Biochemist: The target is a C-type lectin-like protein from Testudinoidea, possibly a single domain of it. Its sequence is: MEPVTYFSLCLLGCLICSHSLAAPPLSAGAQAVACPTGWFSFHDTCYRFFYQEKNWMEAEAHCQHQRHGAHLISIQSPGENKMLAHYIKEYHKKNRAVWIGLSDPTEDQGWRWTDNSMLSFTAWEKGQPNNLKANEHCAGSSPDSGFQKWHDYPCEERFSFICKHKP

The starting design is an 87-residue minibinder: GDEERQALIGQLEQLAAILEERIRELAVKVKRQEAEEAEAVARAAREGRPVDWDDVWSAEDFKTFFRYNRYLNALDIARAMIAALRQ

Here is the predicted structure of the unmutated complex.
């Protein structure tokens, strides 16, 4: 075993373990979106997963502090939703919800994305949102659905979360 | 010292070169998958039906995609470390 090979494997292992970080795409095409260090790209949009559990408001504030124009994730298509479900299942293996940027700020079932994206695609679990005890005004991807469906939760619950930055 | 710093730069440059080659190989697969997705979306639209995303992106396709993104991030970090060591 060569010392250089062992060192390279150790360094690569450390860098790969930082899978909550994204890097700019290596693209010759003019359509490539450069994401900030620590963010990853999917369909020209930048994302970053945060393991530290926060309540919904803290998570949204955390996203906004990361970059100008960043928010908790808005999910605009089935493909985006499926990508996120696979990411969470493959690499985080948590049996807890993950915050998304959908909330009911006026508490009248007027759900909105915090980044002001149009609410056209939805993936509510059957029977959701159910506003349990009239105290569930924030949304997360549900572990029971393999993170493919959304539930409403009390905004004070503490979950991991995903930030999204649209260039 | 300076010799140790230069040796570390050399090791990081070797790692970056390995990552660049792996990224090029994975990029081919990712670009092909993105093209297949675009065709599936267009076909579903012509047929007036929703896309069946389970048939478009397999678990292995996502695994390849996430590995590609992890290597991109590792390369960016390696390049940042090289730049810092050269200051």
């Amino acid at each position: 075993m060569e010392p250089v090979t062992y060192f390279s494997l150790c360094l690569l292992g450390c860098l790969i373990c930082s899978h909550s970080l994204a890097a700019p795409p290596l693209s010759a095409g003019a359509q490539a979106v450069a994401c900030p260090t620590g963010w990853f790209s999917f369909h020209d949009t930048c994302y970053r997963f945060f393991y530290q559990e926060k309540n919904w408001m803290e998570a949204e504030a955390h996203c906004q502090h990361q970059r100008h124009g960043a928010h908790l994730i808005s999910i605009q298509s089935p493909g985006e939703n499926k990508m996120l479900a696979h990411y969470i299942k493959e690499y985080h293996k948590k049996n807890r919800a993950v915050w998304i940027g959908l909330s009911d700020p006026t508490e009248d079932q007027g759900w909105r994305w915090t980044d002001n994206s149009m609410l056209s695609f939805t993936a509510w679990e059957k029977g959701q949102p159910n506003n349990l005890k009239a105290n569930e005004h924030c949304a997360g991807s549900s572990p029971d659905s393999g993170f493919q469906k959304w539930h409403d939760y009390p905004c004070e619950e503490r979950f991991s979360f995903i930030c999204k930055h649209k260039p | 010292g300076d010799e140790e710093r230069q040796a570390l730069i050399g090791q990081l440059e070797q790692l970056a070169a390995i990552l660049e080659e792996r990224i090029r190989e994975l990029a081919v697969k990712v670009k092909r998958q993105e093209a297949e997705e675009a065709e599936a979306v267009a076909r579903a639209a012509r047929e007036g039906r929703p896309v069946d995303w389970d048939d478009v992106w397999s678990a292995e396709d996502f695994k390849t995609f996430f590995r590609y993104n992890r290597y991109l991030n590792a390369l960016d970090i390696a390049r940042a470390m090289i730049a810092a060591l050269r200051q």

What does the site look like?

Structural biologist: On the target, it spans strand residues Phe40 to Phe42, the loops on either side, a helical stretch from Pro78 to Tyr91, and a largely hydrophobic region near the N-terminus. All the structures and binding outcomes discussed here are computed, not measured.

Biochemist: The first trial changes binder Phe62 to Asn. Does that variant bind less or more avidly than the starting design?

Structural biologist: Far less avidly, by prediction. Phe62, in the binder's second helix, rests against target Lys82, Met83 and His86. With Asn, the binder cannot be placed reliably on the target. A small polar amide probably cannot replace the broad nonpolar surface of the ring. The starting design remains the running best.

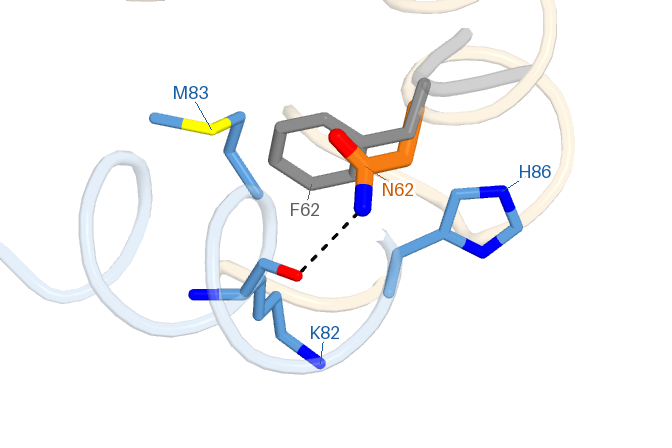
Binder Phe62 to Asn beside target Lys82, Met83 and His86, with the old side chain gray, the new one orange and target residues blue. Throughout, dashed lines are the polar contacts of just the one model drawn; some don't hold up in repeat predictions, and the text doesn't count them.

Biochemist: With Tyr68 to Ile, does the binder still hold onto the target as well as before?

Structural biologist: No, it is predicted to hold on less well, so Tyr68 stays. This second-helix tyrosine has no consistent target contact, yet the Ile variant's binding arrangement is uncertain. The contacts do not explain the loss.

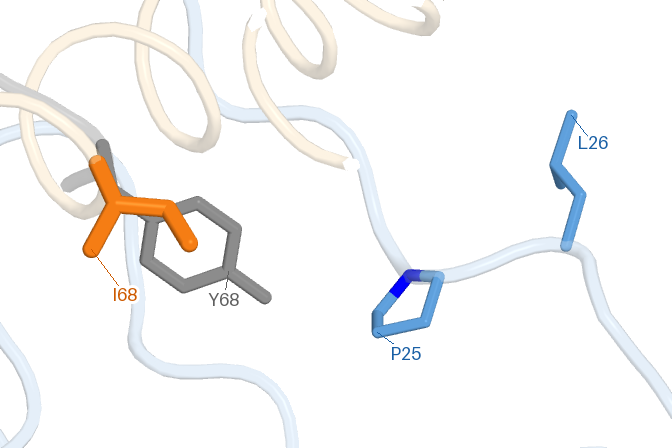
Binder Tyr68 to Ile, shown with target Pro25 and Leu26.

Biochemist: What is the expected binding outcome of Leu72 to Trp?

Structural biologist: Probably unchanged binding. In the second helix, Leu72 touches target Pro24, whereas Trp meets target Leu26 as the binder shifts. One hydrophobic contact seems to stand in for another, and Leu72 is kept.

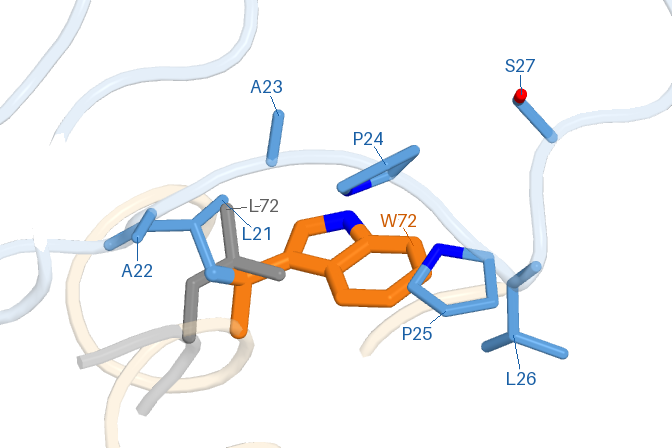
Binder Leu72 to Trp alongside the target segment from Leu21 to Ser27.

Biochemist: Evaluate the effect of Glu34 to Tyr on affinity for the target.

Structural biologist: Predicted affinity increases. Glu34, in the first helix, has no lasting partner on the target. Tyr lies against target Phe42 and His43 and hydrogen bonds to the His43 backbone. Its ring and hydroxyl plausibly suit a patch that offers both aromatic surface and a polar backbone group. Although binder Tyr71 loses contact with target Ile16, this variant becomes the running best.

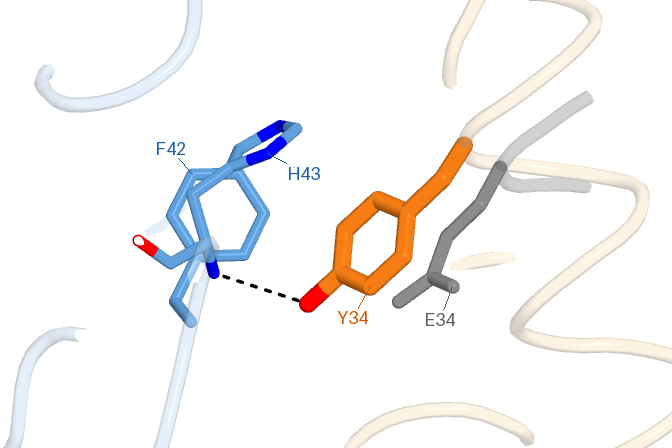
Binder Glu34 to Tyr beside target Phe42 and His43.

Biochemist: Does the Asp54 to Asn variant bind less or more avidly than the running best?

Structural biologist: About equally avidly, as modelled. Asp54, in the binder's loop, forms a salt bridge with target Lys82. Asn hydrogen bonds to the same lysine in a shifted pose, suggesting that a neutral polar partner suffices. Asp54 stays.

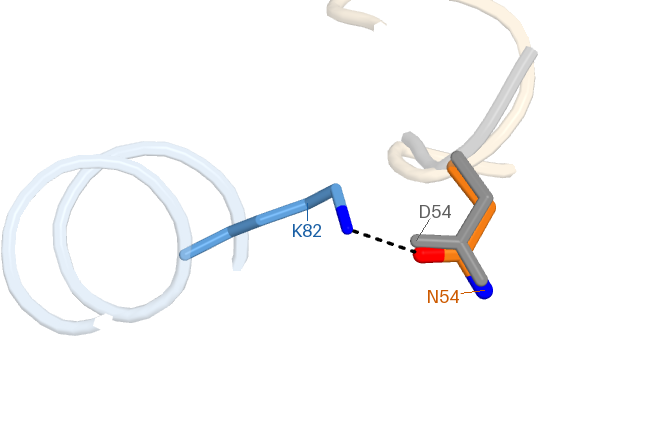
Binder Asp54 to Asn near target Lys82, with the old binder overlaid on the new pose.

Biochemist: Does the Arg70 to Glu variant hold on as well as the running best?

Structural biologist: Yes, and even better, the prediction says. Arg70, in the second helix, leans on target Tyr91, while Glu only grazes it. The binder repositions, and its Arg79 gains contact with target Leu26. The benefit may come from that movement or from removing a long, positive side chain, since the local contact alone does not explain it. Glu70 is carried forward.

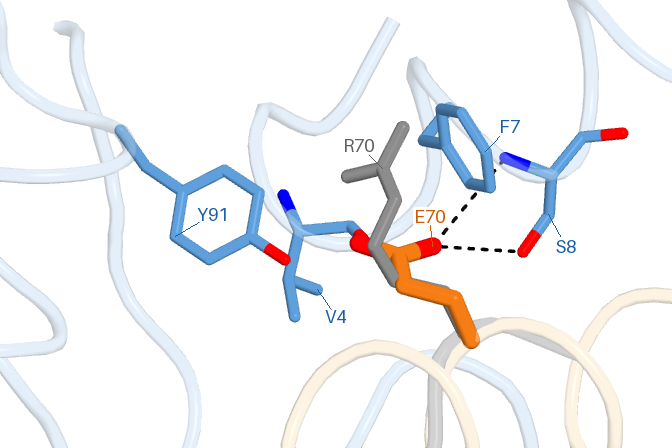
Binder Arg70 to Glu with target Val4, Phe7, Ser8 and Tyr91, the old binder overlaid on the new pose.

Biochemist: What outcome is expected from Phe66 to Met together with Glu70 to Gln?

Structural biologist: Probably greatly diminished binding. Phe66, in the second helix, nestles among target Met83, His86, Tyr87 and Tyr91. In a shifted pose, Met keeps both tyrosines and reaches target Phe40 but loses Met83 and His86. Gln70 hydrogen bonds to target Tyr91. Losing the ring is a plausible cause, though this trial cannot separate the substitutions. Neither is kept.

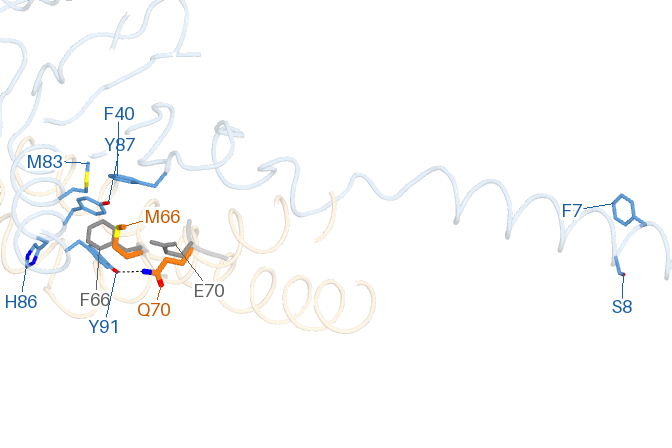
Binder Phe66 to Met and Glu70 to Gln, with target residues including Phe40, Met83, His86, Tyr87 and Tyr91.

Biochemist: How do Phe65 to Leu and Glu70 to Asp together affect affinity?

Structural biologist: Computed affinity increases. Phe65, in the second helix, touches target Ser41 and Phe42, and Leu retains the Phe42 contact. Asp70 hydrogen bonds to target Tyr91, which Glu only brushes. As the pose changes, binder Leu15 meets target Ser8 and binder Arg79 leaves target Leu26. The shorter acid may be better placed while Leu supplies enough hydrophobic surface, but neither can take the credit alone. Both join the running best.

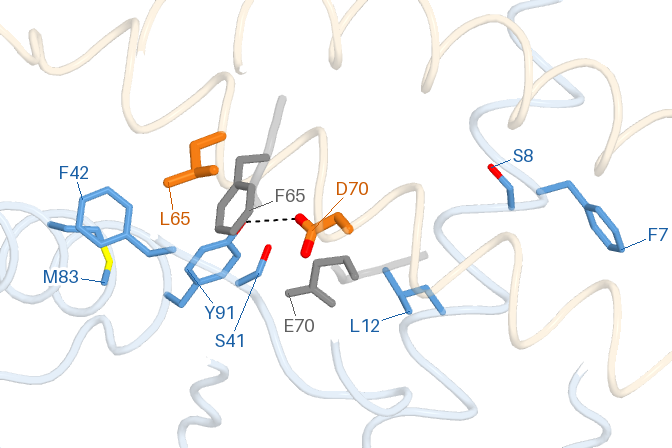
Binder Phe65 to Leu and Glu70 to Asp, with target residues including Ser8, Ser41, Phe42 and Tyr91.

Biochemist: Is binding less or more avid with Tyr34 to Gln and Trp53 to Phe?

Structural biologist: Less avid, by prediction. Gln34 gives up the packing against target Phe42 and His43, along with the backbone hydrogen bond. In the binder's loop, Trp53 covers target Pro78 and Gly79, but the smaller Phe reaches only Gly79. The binder shifts and its Lys63 meets target Glu90, apparently without making up the difference. Either substitution could contribute, and both are dropped.

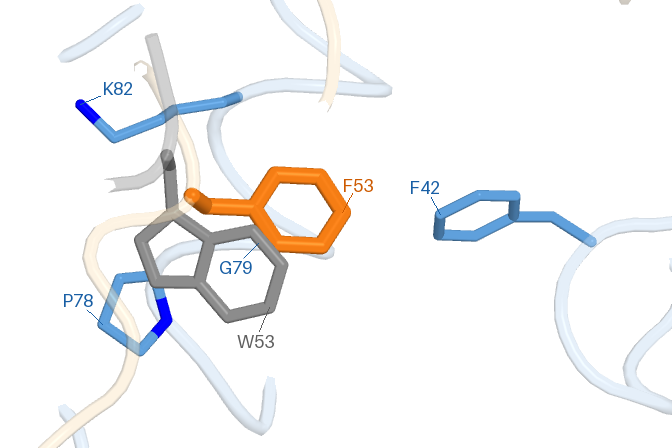
Binder Trp53 to Phe with target Phe42, Pro78, Gly79 and Lys82.

Biochemist: With Glu37 to Leu and Asp76 to Tyr, does the binder hold on as well as before?

Structural biologist: No, its modelled hold is weaker. Glu37, in the first helix, hydrogen bonds to target His43, and Leu keeps only the packing there. Asp76, in the second helix, hydrogen bonds to target Thr37, whereas Tyr merely skims that residue and target Leu26. In the altered pose, binder Lys63 reaches target Glu90, but binder Tyr34 loses target Phe42. The missing hydrogen bonds may matter, in unknown shares. The running best stands.

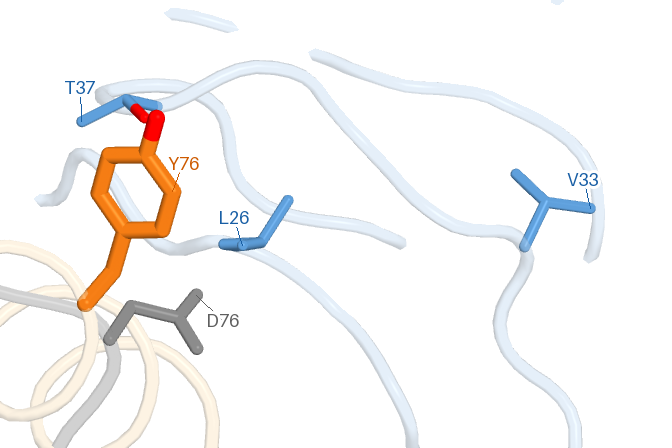
Binder Asp76 to Tyr with target Leu26, Val33 and Thr37.

Biochemist: What is the expected outcome of returning Tyr34 to Glu?

Structural biologist: Probably diminished binding. Glu scarcely reaches target His43, losing the backbone hydrogen bond and the contact with target Phe42. Binder Asn69 also loses a hydrogen bond to target Ser41. As a single substitution, this supports the value of Tyr34 itself, which stays.

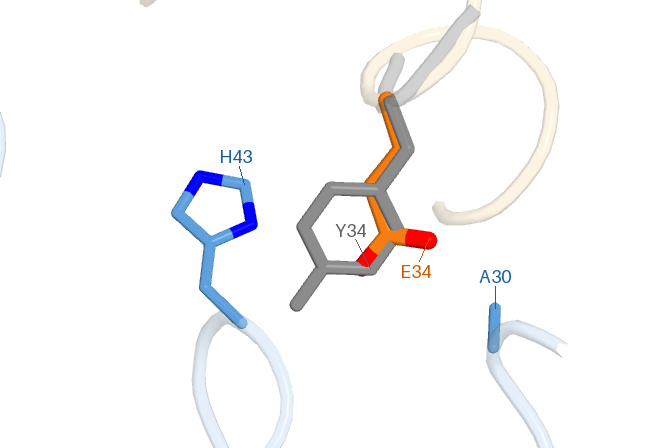
Binder Tyr34 to Glu with target Ala30 and His43, the old binder overlaid on the new pose.

Biochemist: Evaluate the effect of Asn69 to His on affinity.

Structural biologist: There is no discernible effect on predicted affinity. At this second-helix position, both residues touch target Phe40 and hydrogen bond to the backbone and side chain of target Ser41, which may be why they fare alike. His also packs against Ser41. With the accompanying shift, binder Lys63 and Phe66 gain target Glu90 and Phe40 respectively, while binder Asn73 loses its bond to the target Trp39 backbone. Asn69 is retained.

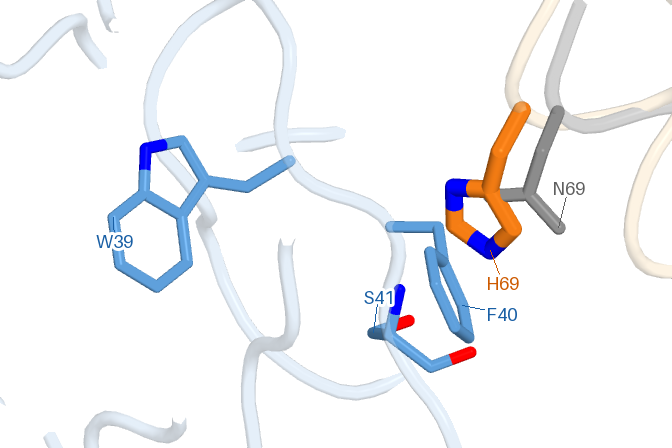
Binder Asn69 to His beside target Trp39, Phe40 and Ser41.

Biochemist: Does pairing Tyr34 to Glu with Asn73 to Arg make binding less or more avid?

Structural biologist: Far less avid, as computed. Glu34 keeps only packing against target His43. Asn73, in the second helix, hydrogen bonds to the backbone of target Gly38 and Trp39, whereas Arg just rests against Gly38. Binder Asn69 again loses a bond to target Ser41. The drop exceeds that for Glu34 alone, suggesting that the long Arg suits this loop less well than a compact amide. Neither substitution is kept.

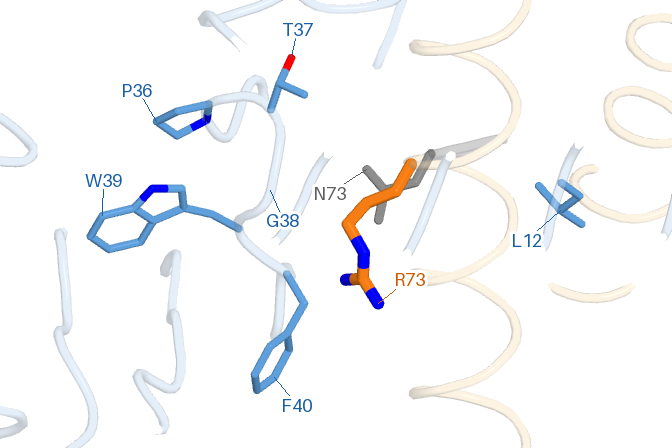
Binder Asn73 to Arg with target Leu12 and the segment from Pro36 to Phe40.

Biochemist: Does the binder hold on as well with Glu37 to Pro and Asp76 to Asn?

Structural biologist: No, it is expected to hold on far less well. Pro37 loses target His43, and Asn76 trades the hydrogen bond to target Thr37 for contact with target Ala23. The binder moves, its Lys63 meeting target Glu90 and its Leu15 leaving target Ser8. Proline lacks a backbone amide hydrogen and may disturb the first helix, but its effect is not isolated. Both substitutions are set aside.

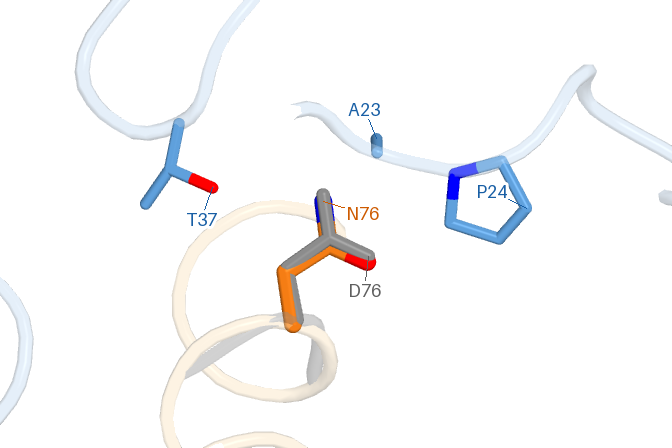
Binder Asp76 to Asn with target Ala23, Pro24 and Thr37, the old binder overlaid on the new pose.

Biochemist: What binding outcome is expected for Phe66 to Pro?

Structural biologist: Probably much weaker binding. The ring that sits among target Met83, His86, Tyr87 and Tyr91 is gone, and no dependable pose emerges. Proline likely both vacates that patch and strains the second helix. Phe66 stays.

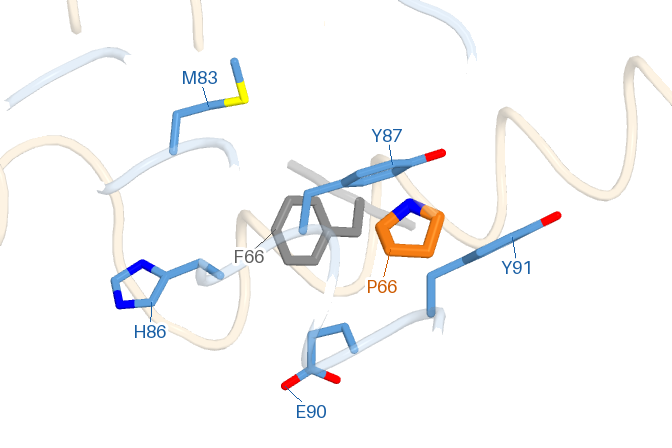
Binder Phe66 to Pro with target Met83, His86, Tyr87, Glu90 and Tyr91.

Biochemist: How does Pro50 to Ser affect affinity?

Structural biologist: Modelled affinity is about the same. Neither residue at this loop position steadily touches the target, which may explain the tolerance. The pose shifts, with binder Lys63 gaining target Glu90 and binder Leu15 losing target Ser8. Pro50 is kept.

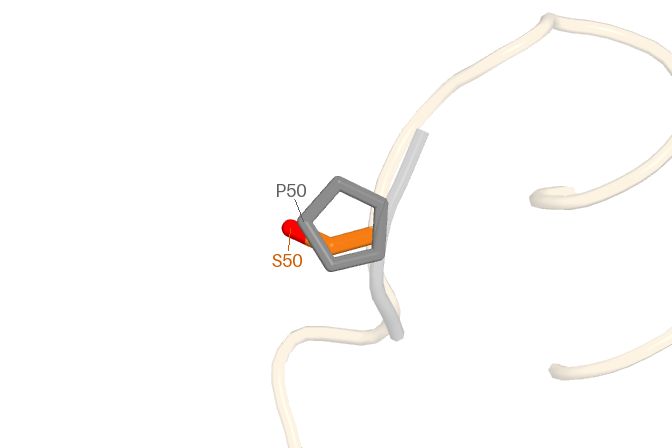
Binder Pro50 to Ser, with the old binder overlaid on the new pose and no target residue near enough to draw.

Biochemist: Which design ranks best overall?

Structural biologist: The one carrying Glu34 to Tyr, Phe65 to Leu and Arg70 to Asp. It is predicted to bind far better than the start, with a confidently modelled interface. Its sequence is: GDEERQALIGQLEQLAAILEERIRELAVKVKRQYAEEAEAVARAAREGRPVDWDDVWSAEDFKTLFRYNDYLNALDIARAMIAALRQ

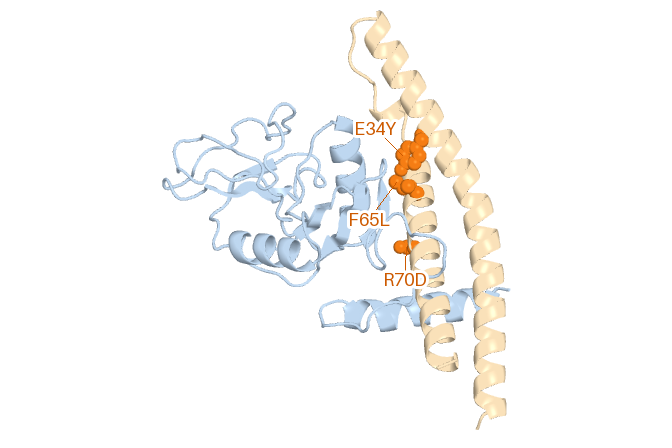
The whole final complex, with the target pale blue, the binder pale orange and the side chains that differ from the start as orange spheres.

Biochemist: So what does this target want from a binder?

Structural biologist: The predictions favor aromatic rings at binder positions 62 and 66, against the target helix bearing Met83 and His86, and Tyr at binder position 34, against target Phe42 and His43. The favored design adds nonpolar contact through Trp53 and Leu65, though both are judged only in paired substitutions.

Around that core, they favor polar groups: binder Asn69 or His69 for target Ser41, and binder Asp54 or Asn54 for target Lys82. At binder position 70, near target Tyr91, an acid fares better than Arg. Paired trials also support keeping binder Glu37, Asn73 and Asp76, which hydrogen bond to the target's loops. Binder positions 50 and 72 tolerate the substitutions tried.

The predictions argue against proline in the binder's helices, against trading its interface rings for polar side chains, and against assuming that a residue without steady target contact, such as binder Tyr68, is free to change.